# A nanobody against an Actinomycetes plasmid stabilization protein

A glutamine sits in the short loop between a helix and a strand of this plasmid stabilization protein from Actinomycetes, and the starting nanobody meets it with a tryptophan, a phenylalanine and a leucine.

Target: MAERSRHPKKDVERALSRAEANQLKVEQNTNRGHKWGDVGCQDTDHAKKSVWSTPRNPGNHAKDLDKYTDGHKDHGR

Starting nanobody: QVQLVETGGGLVQAGGSLRLSCAASGSISSLNFMGWFRQAPGKEREFVATIRVRDDEPYYADSVKGRFTISRDNGKNMVYLQMHSLKPEDTAIYYCAAWSFTSGRGGRLNTYWGQGTQVTVSS

In silico complex, binder last:
Amino acid sequence: MAERSRHPKKDVERALSRAEANQLKVEQNTNRGHKWGDVGCQDTDHAKKSVWSTPRNPGNHAKDLDKYTDGHKDHGR
Amino acid sequence: QVQLVETGGGLVQAGGSLRLSCAASGSISSLNFMGWFRQAPGKEREFVATIRVRDDEPYYADSVKGRFTISRDNGKNMVYLQMHSLKPEDTAIYYCAAWSFTSGRGGRLNTYWGQGTQVTVSS
Repeated sequence: MAERSRHPKKDVERALSRAEANQLKVEQNTNRGHKWGDVGCQDTDHAKKSVWSTPRNPGNHAKDLDKYTDGHKDHGR
Repeated sequence: QVQLVETGGGLVQAGGSLRLSCAASGSISSLNFMGWFRQAPGKEREFVATIRVRDDEPYYADSVKGRFTISRDNGKNMVYLQMHSLKPEDTAIYYCAAWSFTSGRGGRLNTYWGQGTQVTVSS
């Protein structure tokens, strides 16, 4: 059961799915044009990572999201 | 409510193979991911492999890529972890896990854990 829309950029969507596969939360914002949503660590004290609707370089944005995931993926206890 | 039961653990020589199985029961239609985590003595529990329920897309920790394969039995509430080329550092209790994200825009994470099965790889 899908809780969020698919991101329109394939590279970004892949990174968001990877984050969810590592138990990170992907939250889509309501109708704000520039920001699509956030990726968050299970530890709520940790900063979230912004996800942009139309990043200048979707591939680099996806790499930045992957880096966030790798830094936070084992923080769920 | 979801219940997970692991089987298939055991003792194996380095270089050997094992297949772990996880049977899921209960309210499983809402699950988004299933997978395996492991915890070695004195260490934190770590991600091993997960599979996305909707399309069976697999995800692996770097330390197991190429050696472990996660799969599901379609229509059977089973998840498998096939382990090859086992190393002593793979020794751990392996936990089956499953999780869902509640309604809304990604919502709350709900995680379920099995009781664990021991894998011991002797040098």

Numbering is sequential along each chain, with no antibody scheme applied. All structures and changes in binding here come from computation, not experiment.

That glutamine is the target's Q23. The helix before it presents S17, R18, E20 and A21, and the strand after it runs from K25 to Q28. Each trial mutates the nanobody and is compared with the reference, the best design so far.

## The helix face and CDR3

Trial 1 is W99T. In CDR3, W99 rests against the target's A21 and Q23 and hydrogen-bonds to the backbone of E20. For this variant, the interface is predicted to bind far worse. No reliable pose emerges, probably because a short threonine cannot cover the surface that tryptophan does.

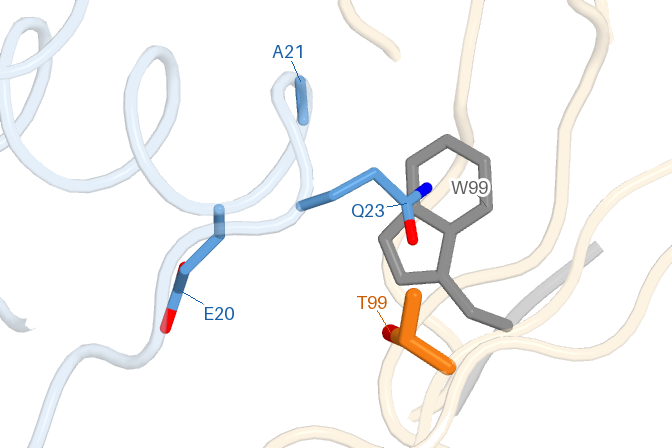
W99T beside target E20, A21 and Q23, with the old side chain gray, the new one orange and target residues blue. The close-ups each come from a single predicted structure, whose polar contacts are dashed; the text goes by what most predictions agree on, which may be fewer bonds.

Trial 2 is W99M/F101Y/G104S. Alongside W99, F101 lies against the target's E20, L24 and K25, while G104 has no lasting contact. Put simply, this set makes the modelled binder stick far less tightly. Its placement is uncertain. Losing the ring at 99 is a plausible cause, though the mutations cannot be separated.

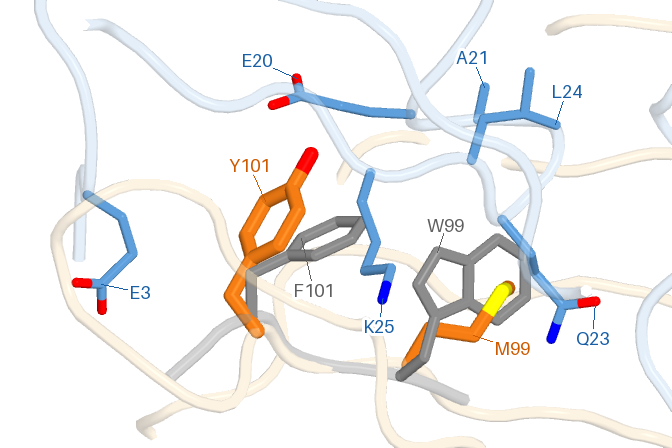
W99M and F101Y, laid onto the reference pose, near target E20, A21, Q23, L24 and K25.

Trial 3 is Y59N/G104K/R105Y. In CDR2, Y59 covers the target's S17, R18 and A21. G104 is free, and R105 grazes the target's E27 and N29. The computed verdict is destabilizing for binding. Without a dependable pose, we can only suspect that asparagine leaves the helix too exposed.

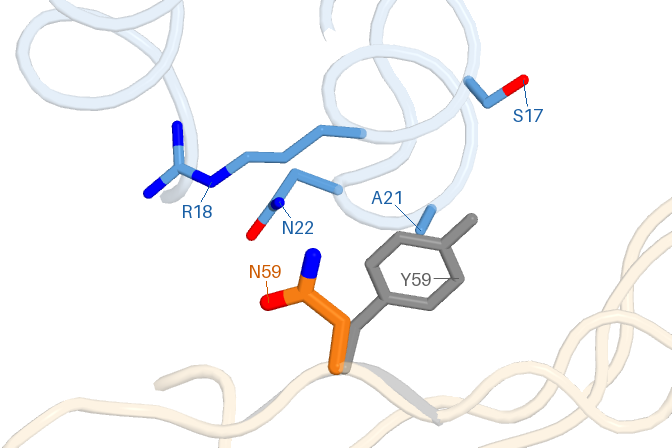
Y59N, laid onto the reference pose, near target S17, R18, A21 and N22.

Trial 4 is S100R, at a serine with no steady hold on the target. It is worth a look because it improves predicted binding, and it becomes the reference. The arginine makes no steady contact either. Elsewhere, the binder's T111 gains a hydrogen bond to target Q23, and F101 leaves target L24. The contacts offer no direct explanation, but the loop may settle differently.

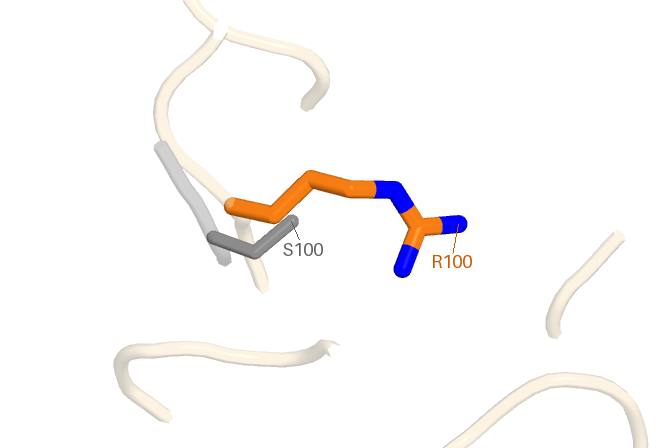
S100R, with no target residue close enough to draw.

Trial 5 is Y59E, replacing only the ring that lies over the target's S17, R18 and A21. Predicted binding drops sharply, and no trustworthy pose is found. Glutamate might seem a natural partner for R18, but a possible salt bridge apparently cannot replace a broad aromatic face on the helix.

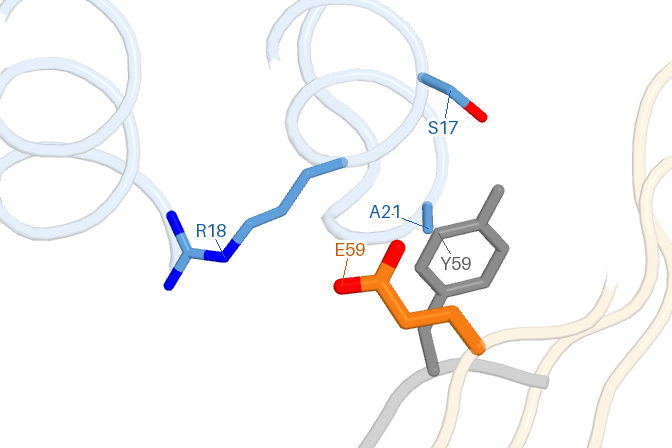
Y59E beside target S17, R18 and A21.

## From the helix to the target's C-terminus

Trial 6 is F33Y/G107Y/R108D. In CDR1, F33 sits against the target's E20 and A21. G107 brushes target K25 and E27, and R108 lies near the like-charged target R77. With these mutations, the binder is expected to bind worse. Yet Y33 keeps its packing and adds hydrogen bonds to target E20 and the S17 backbone. Y107 lies along target K25, V26 and E27, with a backbone hydrogen bond to K25, and D108 has no steady partner. The contacts do not explain the loss, a reminder that a busier interface need not be a better one.

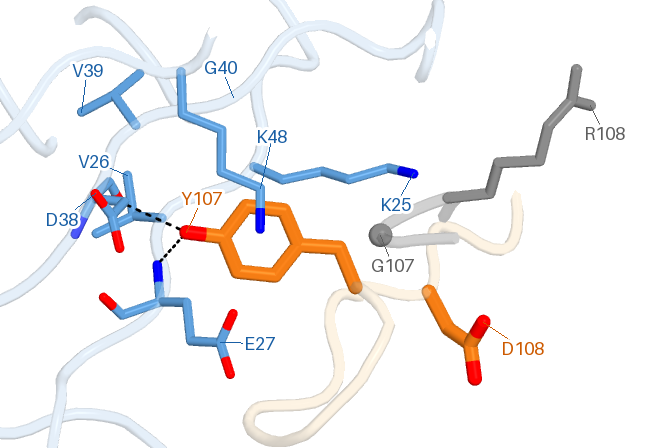
G107Y and R108D near target K25, V26, E27, D38 and K48.

Trial 7 is F33M/Y59F/R108T, changing two rings on the target helix and the arginine near target R77. For this variant, the modelled interface binds worse. The pose shifts: M33 loses steady contact, F59 only skims target R18, and T108 grazes target K25. The binder's F47 moves onto target A21, but T50 loses its hydrogen bond to that residue's backbone, and R52 approaches the like-charged target R6. A looser fit on the helix is a likely cause.

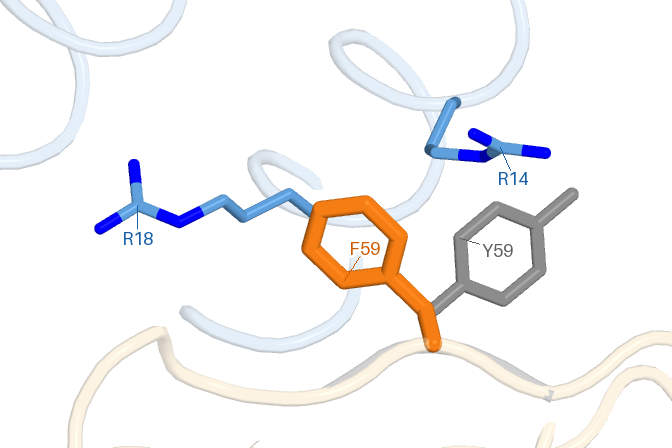
Y59F near target R14 and R18, with the old binder laid onto the new pose.

Trial 8 is W99L. In the reference, the tryptophan leans on the target's A21 and Q23. In short, the binder is predicted to stick far less tightly, and it has no well-defined pose. Being hydrophobic seems insufficient here, perhaps because branched leucine lacks a flat face.

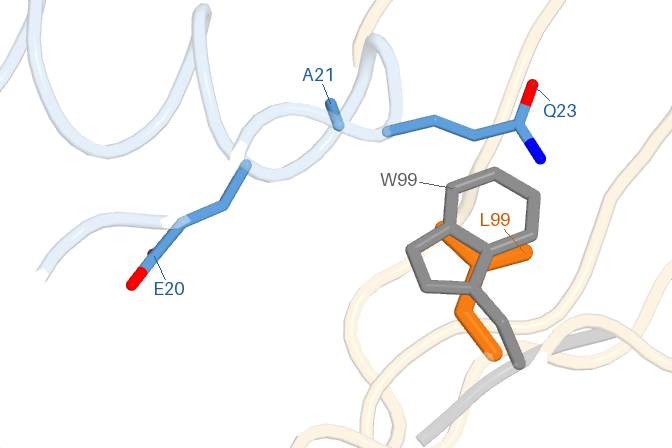
W99L beside target E20, A21 and Q23.

Trial 9 is R108Q, which removes the positive charge near the target's R77. The computed verdict is neutral for binding, so the reference stands. Q108 makes no steady contact, suggesting that the apparent repulsion costs little. Charges exposed to water are often well screened.

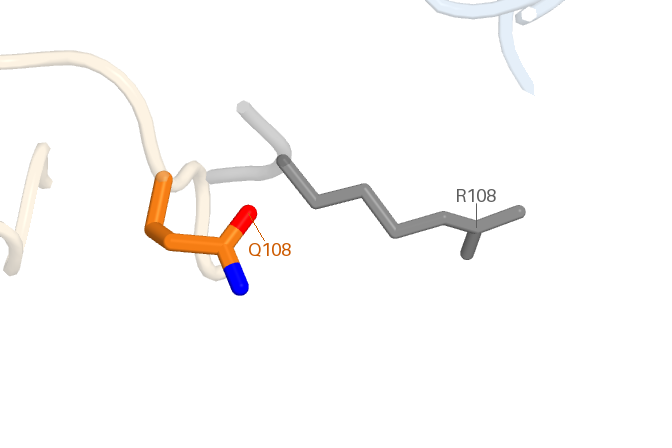
R108Q, with the old binder laid onto the new pose and no target residue close enough to draw.

## Around Q23 and Q42

Trial 10 is W99Y/L109R/N110Y. W99 touches the target's A21 and Q23, L109 nestles against its Q23 and Q42, and N110 has no regular partner. The combination greatly impairs predicted binding and leaves the pose unresolved. Both CDR3 side chains on Q23 change at once, so this says little about tyrosine alone at 99.

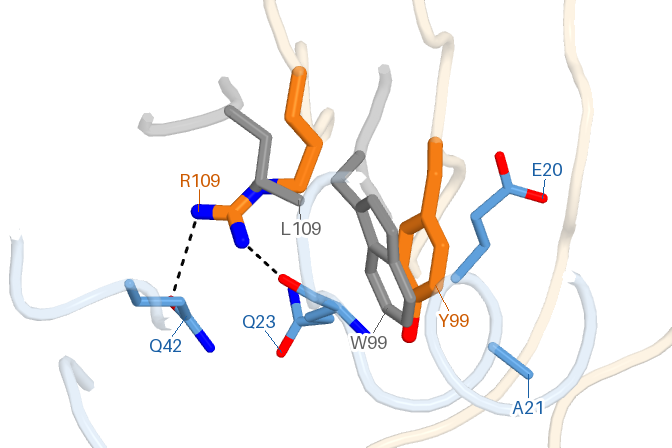
W99Y and L109R near target E20, A21, Q23 and Q42.

Trial 11 revisits W99T, now with R100 next door, again replacing the ring on target A21 and Q23. Modelled binding falls steeply, with no credible pose. Whatever R100 contributes, it does not appear to compensate for so small a side chain at 99.

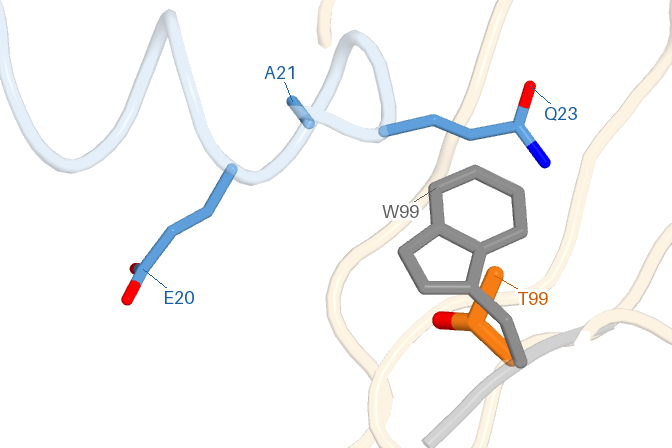
W99T, laid onto the reference pose, beside target E20, A21 and Q23.

Trial 12 is L109K, at the leucine against the target's Q23 and Q42. If this mutation is made, the binder is expected to bind far worse. No pose can be assigned with confidence. Lysine probably fits less snugly and brings a charge that is costly to shield from water.

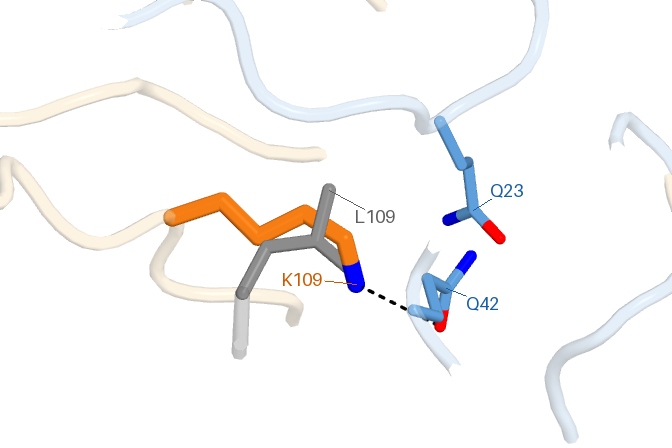
L109K beside target Q23 and Q42.

Trial 13 is L109H, replacing the same leucine on target Q23 and Q42. Here the interface is predicted to bind worse. Histidine keeps both contacts and hydrogen-bonds to the Q23 backbone. The binder's R54 gains a salt bridge with target E3, while R52 nears the like-charged target R4 and R6. Together with lysine, this suggests that the pocket prefers a nonpolar side chain, even over one offering a hydrogen bond.

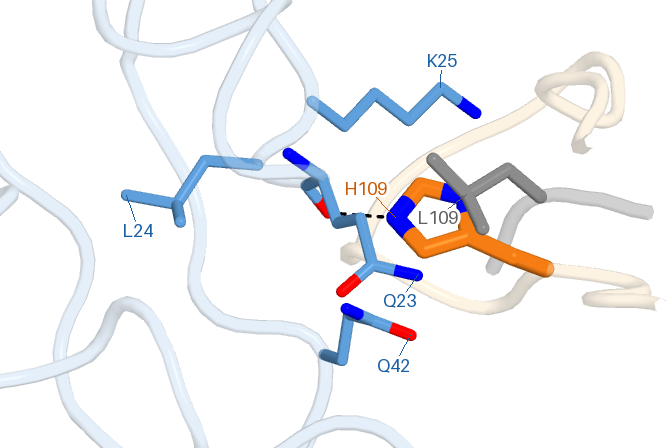
L109H among target Q23, L24, K25 and Q42.

## The strand, the N-terminus and the neighbouring helix

Trial 14 is S103K, at a serine that just reaches the target's M1. Put simply, it makes the modelled binder stick less tightly. K103 lies against target E3, but no salt bridge appears. The contacts give no clear reason for the decline.

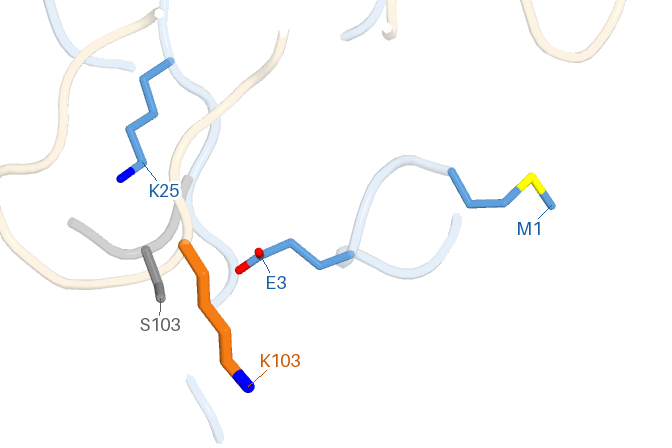
S103K near target M1, E3 and K25.

Trial 15 is T102I/R108F/L109G. T102 lightly touches the target's K25, R108 is near its R77, and L109 rests on its Q23 and Q42. The computed verdict is destabilizing, and the pose is uncertain. Glycine would strip away the leucine's packing, although the other mutations may contribute.

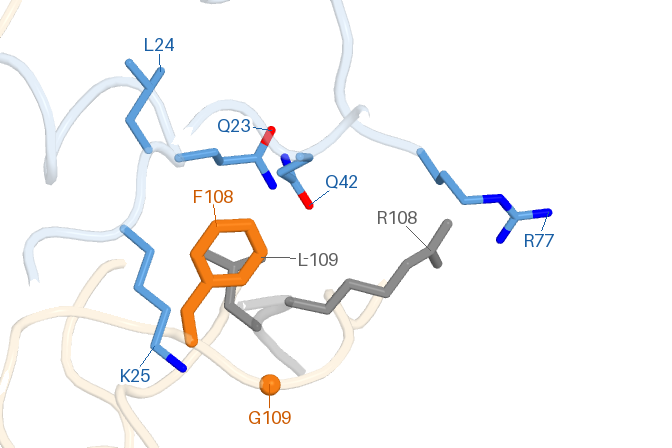
R108F and L109G, laid onto the reference pose, near target Q23, K25, Q42 and R77.

Trial 16 is T102S, removing a methyl group from the threonine that skims target K25. It deserves attention because it greatly improves predicted binding, and it joins R100 in the reference. S102 now presses against K25 and hydrogen-bonds to it. The binder's R105 gains a hydrogen bond to the target's Q28 backbone, and R108 touches target Q42 and bonds to its backbone, while W99 leaves target A21. The unbranched serine probably lets CDR3 settle closer to the strand.

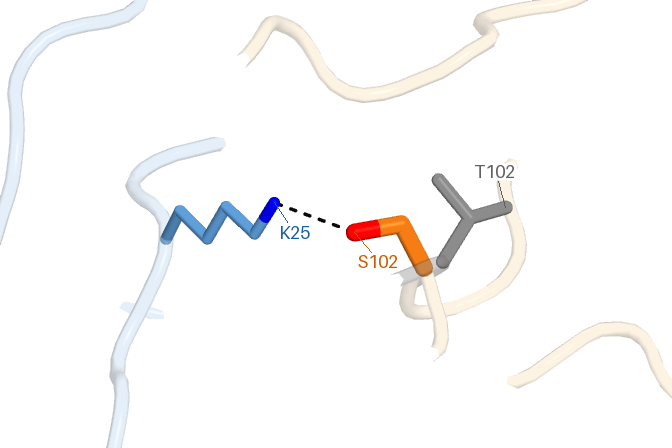
T102S beside target K25.

Trial 17 is W99F/F101A/G104L. By now W99 rests on target Q23, F101 rests on target E20, and the backbone of G104 hydrogen-bonds to target K25. Predicted binding rises, and all three mutations enter the reference.

The pose shifts. F99 stays on Q23, and A101 keeps E20 while pairing its backbone with that of target V26. L104 touches target A2 and Q28 and forms a backbone hydrogen bond with A2. The binder's S102 meets target R4, but S102 and G106 lose their bonds to target K25, and R105 loses the Q28 bond noted above. Like charges also approach: binder E46 with target D74, and binder R54 with target R6. Smaller side chains may allow closer pairing with the strand, though no single mutation can be credited.

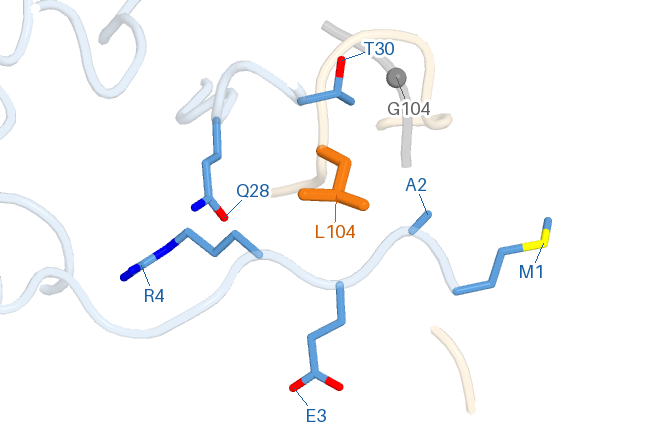
G104L near target A2, E3, R4 and Q28, with the old binder laid onto the new pose.

Trial 18 is T50H/Y59L/R105A. T50 hydrogen-bonds to the target's A21 backbone, and Y59 covers the helix. R105 now forms salt bridges with target E27 and D38, bonds to N29 and pairs backbones with Q28, despite lying near K48. With these mutations, the binder is expected to bind far worse. No convincing pose remains, probably because the helix and the acidic patch lose their partners together.

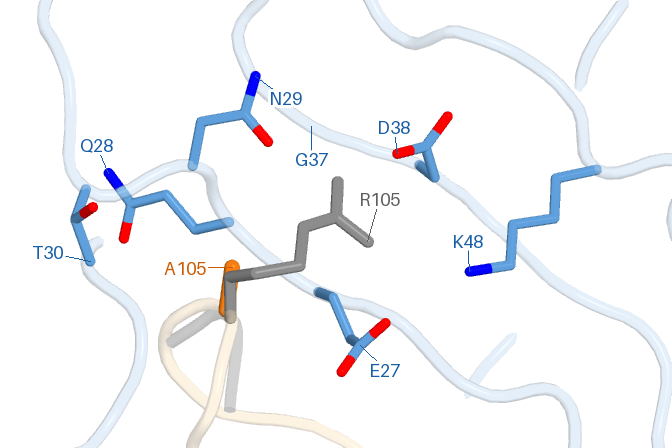
R105A near target E27, Q28, N29, D38 and K48.

## What this target wants

The best design carries W99F/S100R/F101A/T102S/G104L, all in CDR3. It is predicted to bind far better than the start, with a confidently modelled interface.

Final nanobody: QVQLVETGGGLVQAGGSLRLSCAASGSISSLNFMGWFRQAPGKEREFVATIRVRDDEPYYADSVKGRFTISRDNGKNMVYLQMHSLKPEDTAIYYCAAFRASSLRGGRLNTYWGQGTQVTVSS

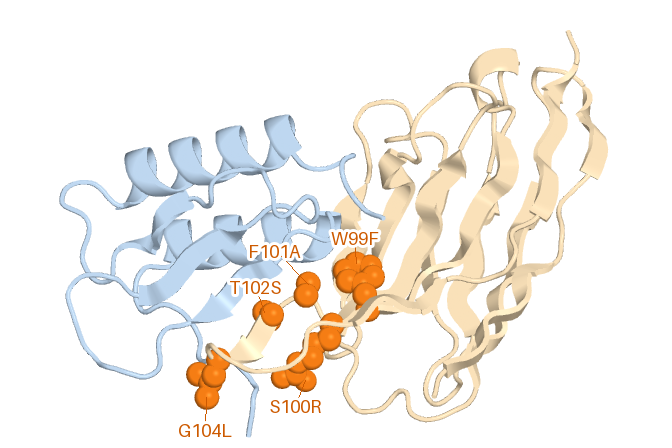
The final complex, with the target pale blue, the binder pale orange and side chains that differ from the start as orange spheres.

On the target helix, the predictions favor keeping the binder's aromatic F33 and Y59, with T50 and R52 supplying hydrogen bonds. Only Y59 among these is tested alone. Against target Q23, they favor a ring at 99, either tryptophan or, in the remodelled loop, phenylalanine, supported by F37 and T111.

Along the target strand, they favor small side chains at binder positions 101 to 103, especially serine at 102, with backbone pairing to target V26 and Q28. The binder's L104 reaches the target's N-terminus, and R105 complements target E27 and D38, though neither contribution is isolated. Arginine is favored at 100 without steady contact, and leucine at 109, which ends up against target K25 and E27.

The predictions argue against threonine or leucine at 99, glutamate at 59, lysine at 103, and lysine or histidine at 109. Above all, they favor preserving close packing and backbone pairing over adding polar contacts for their own sake.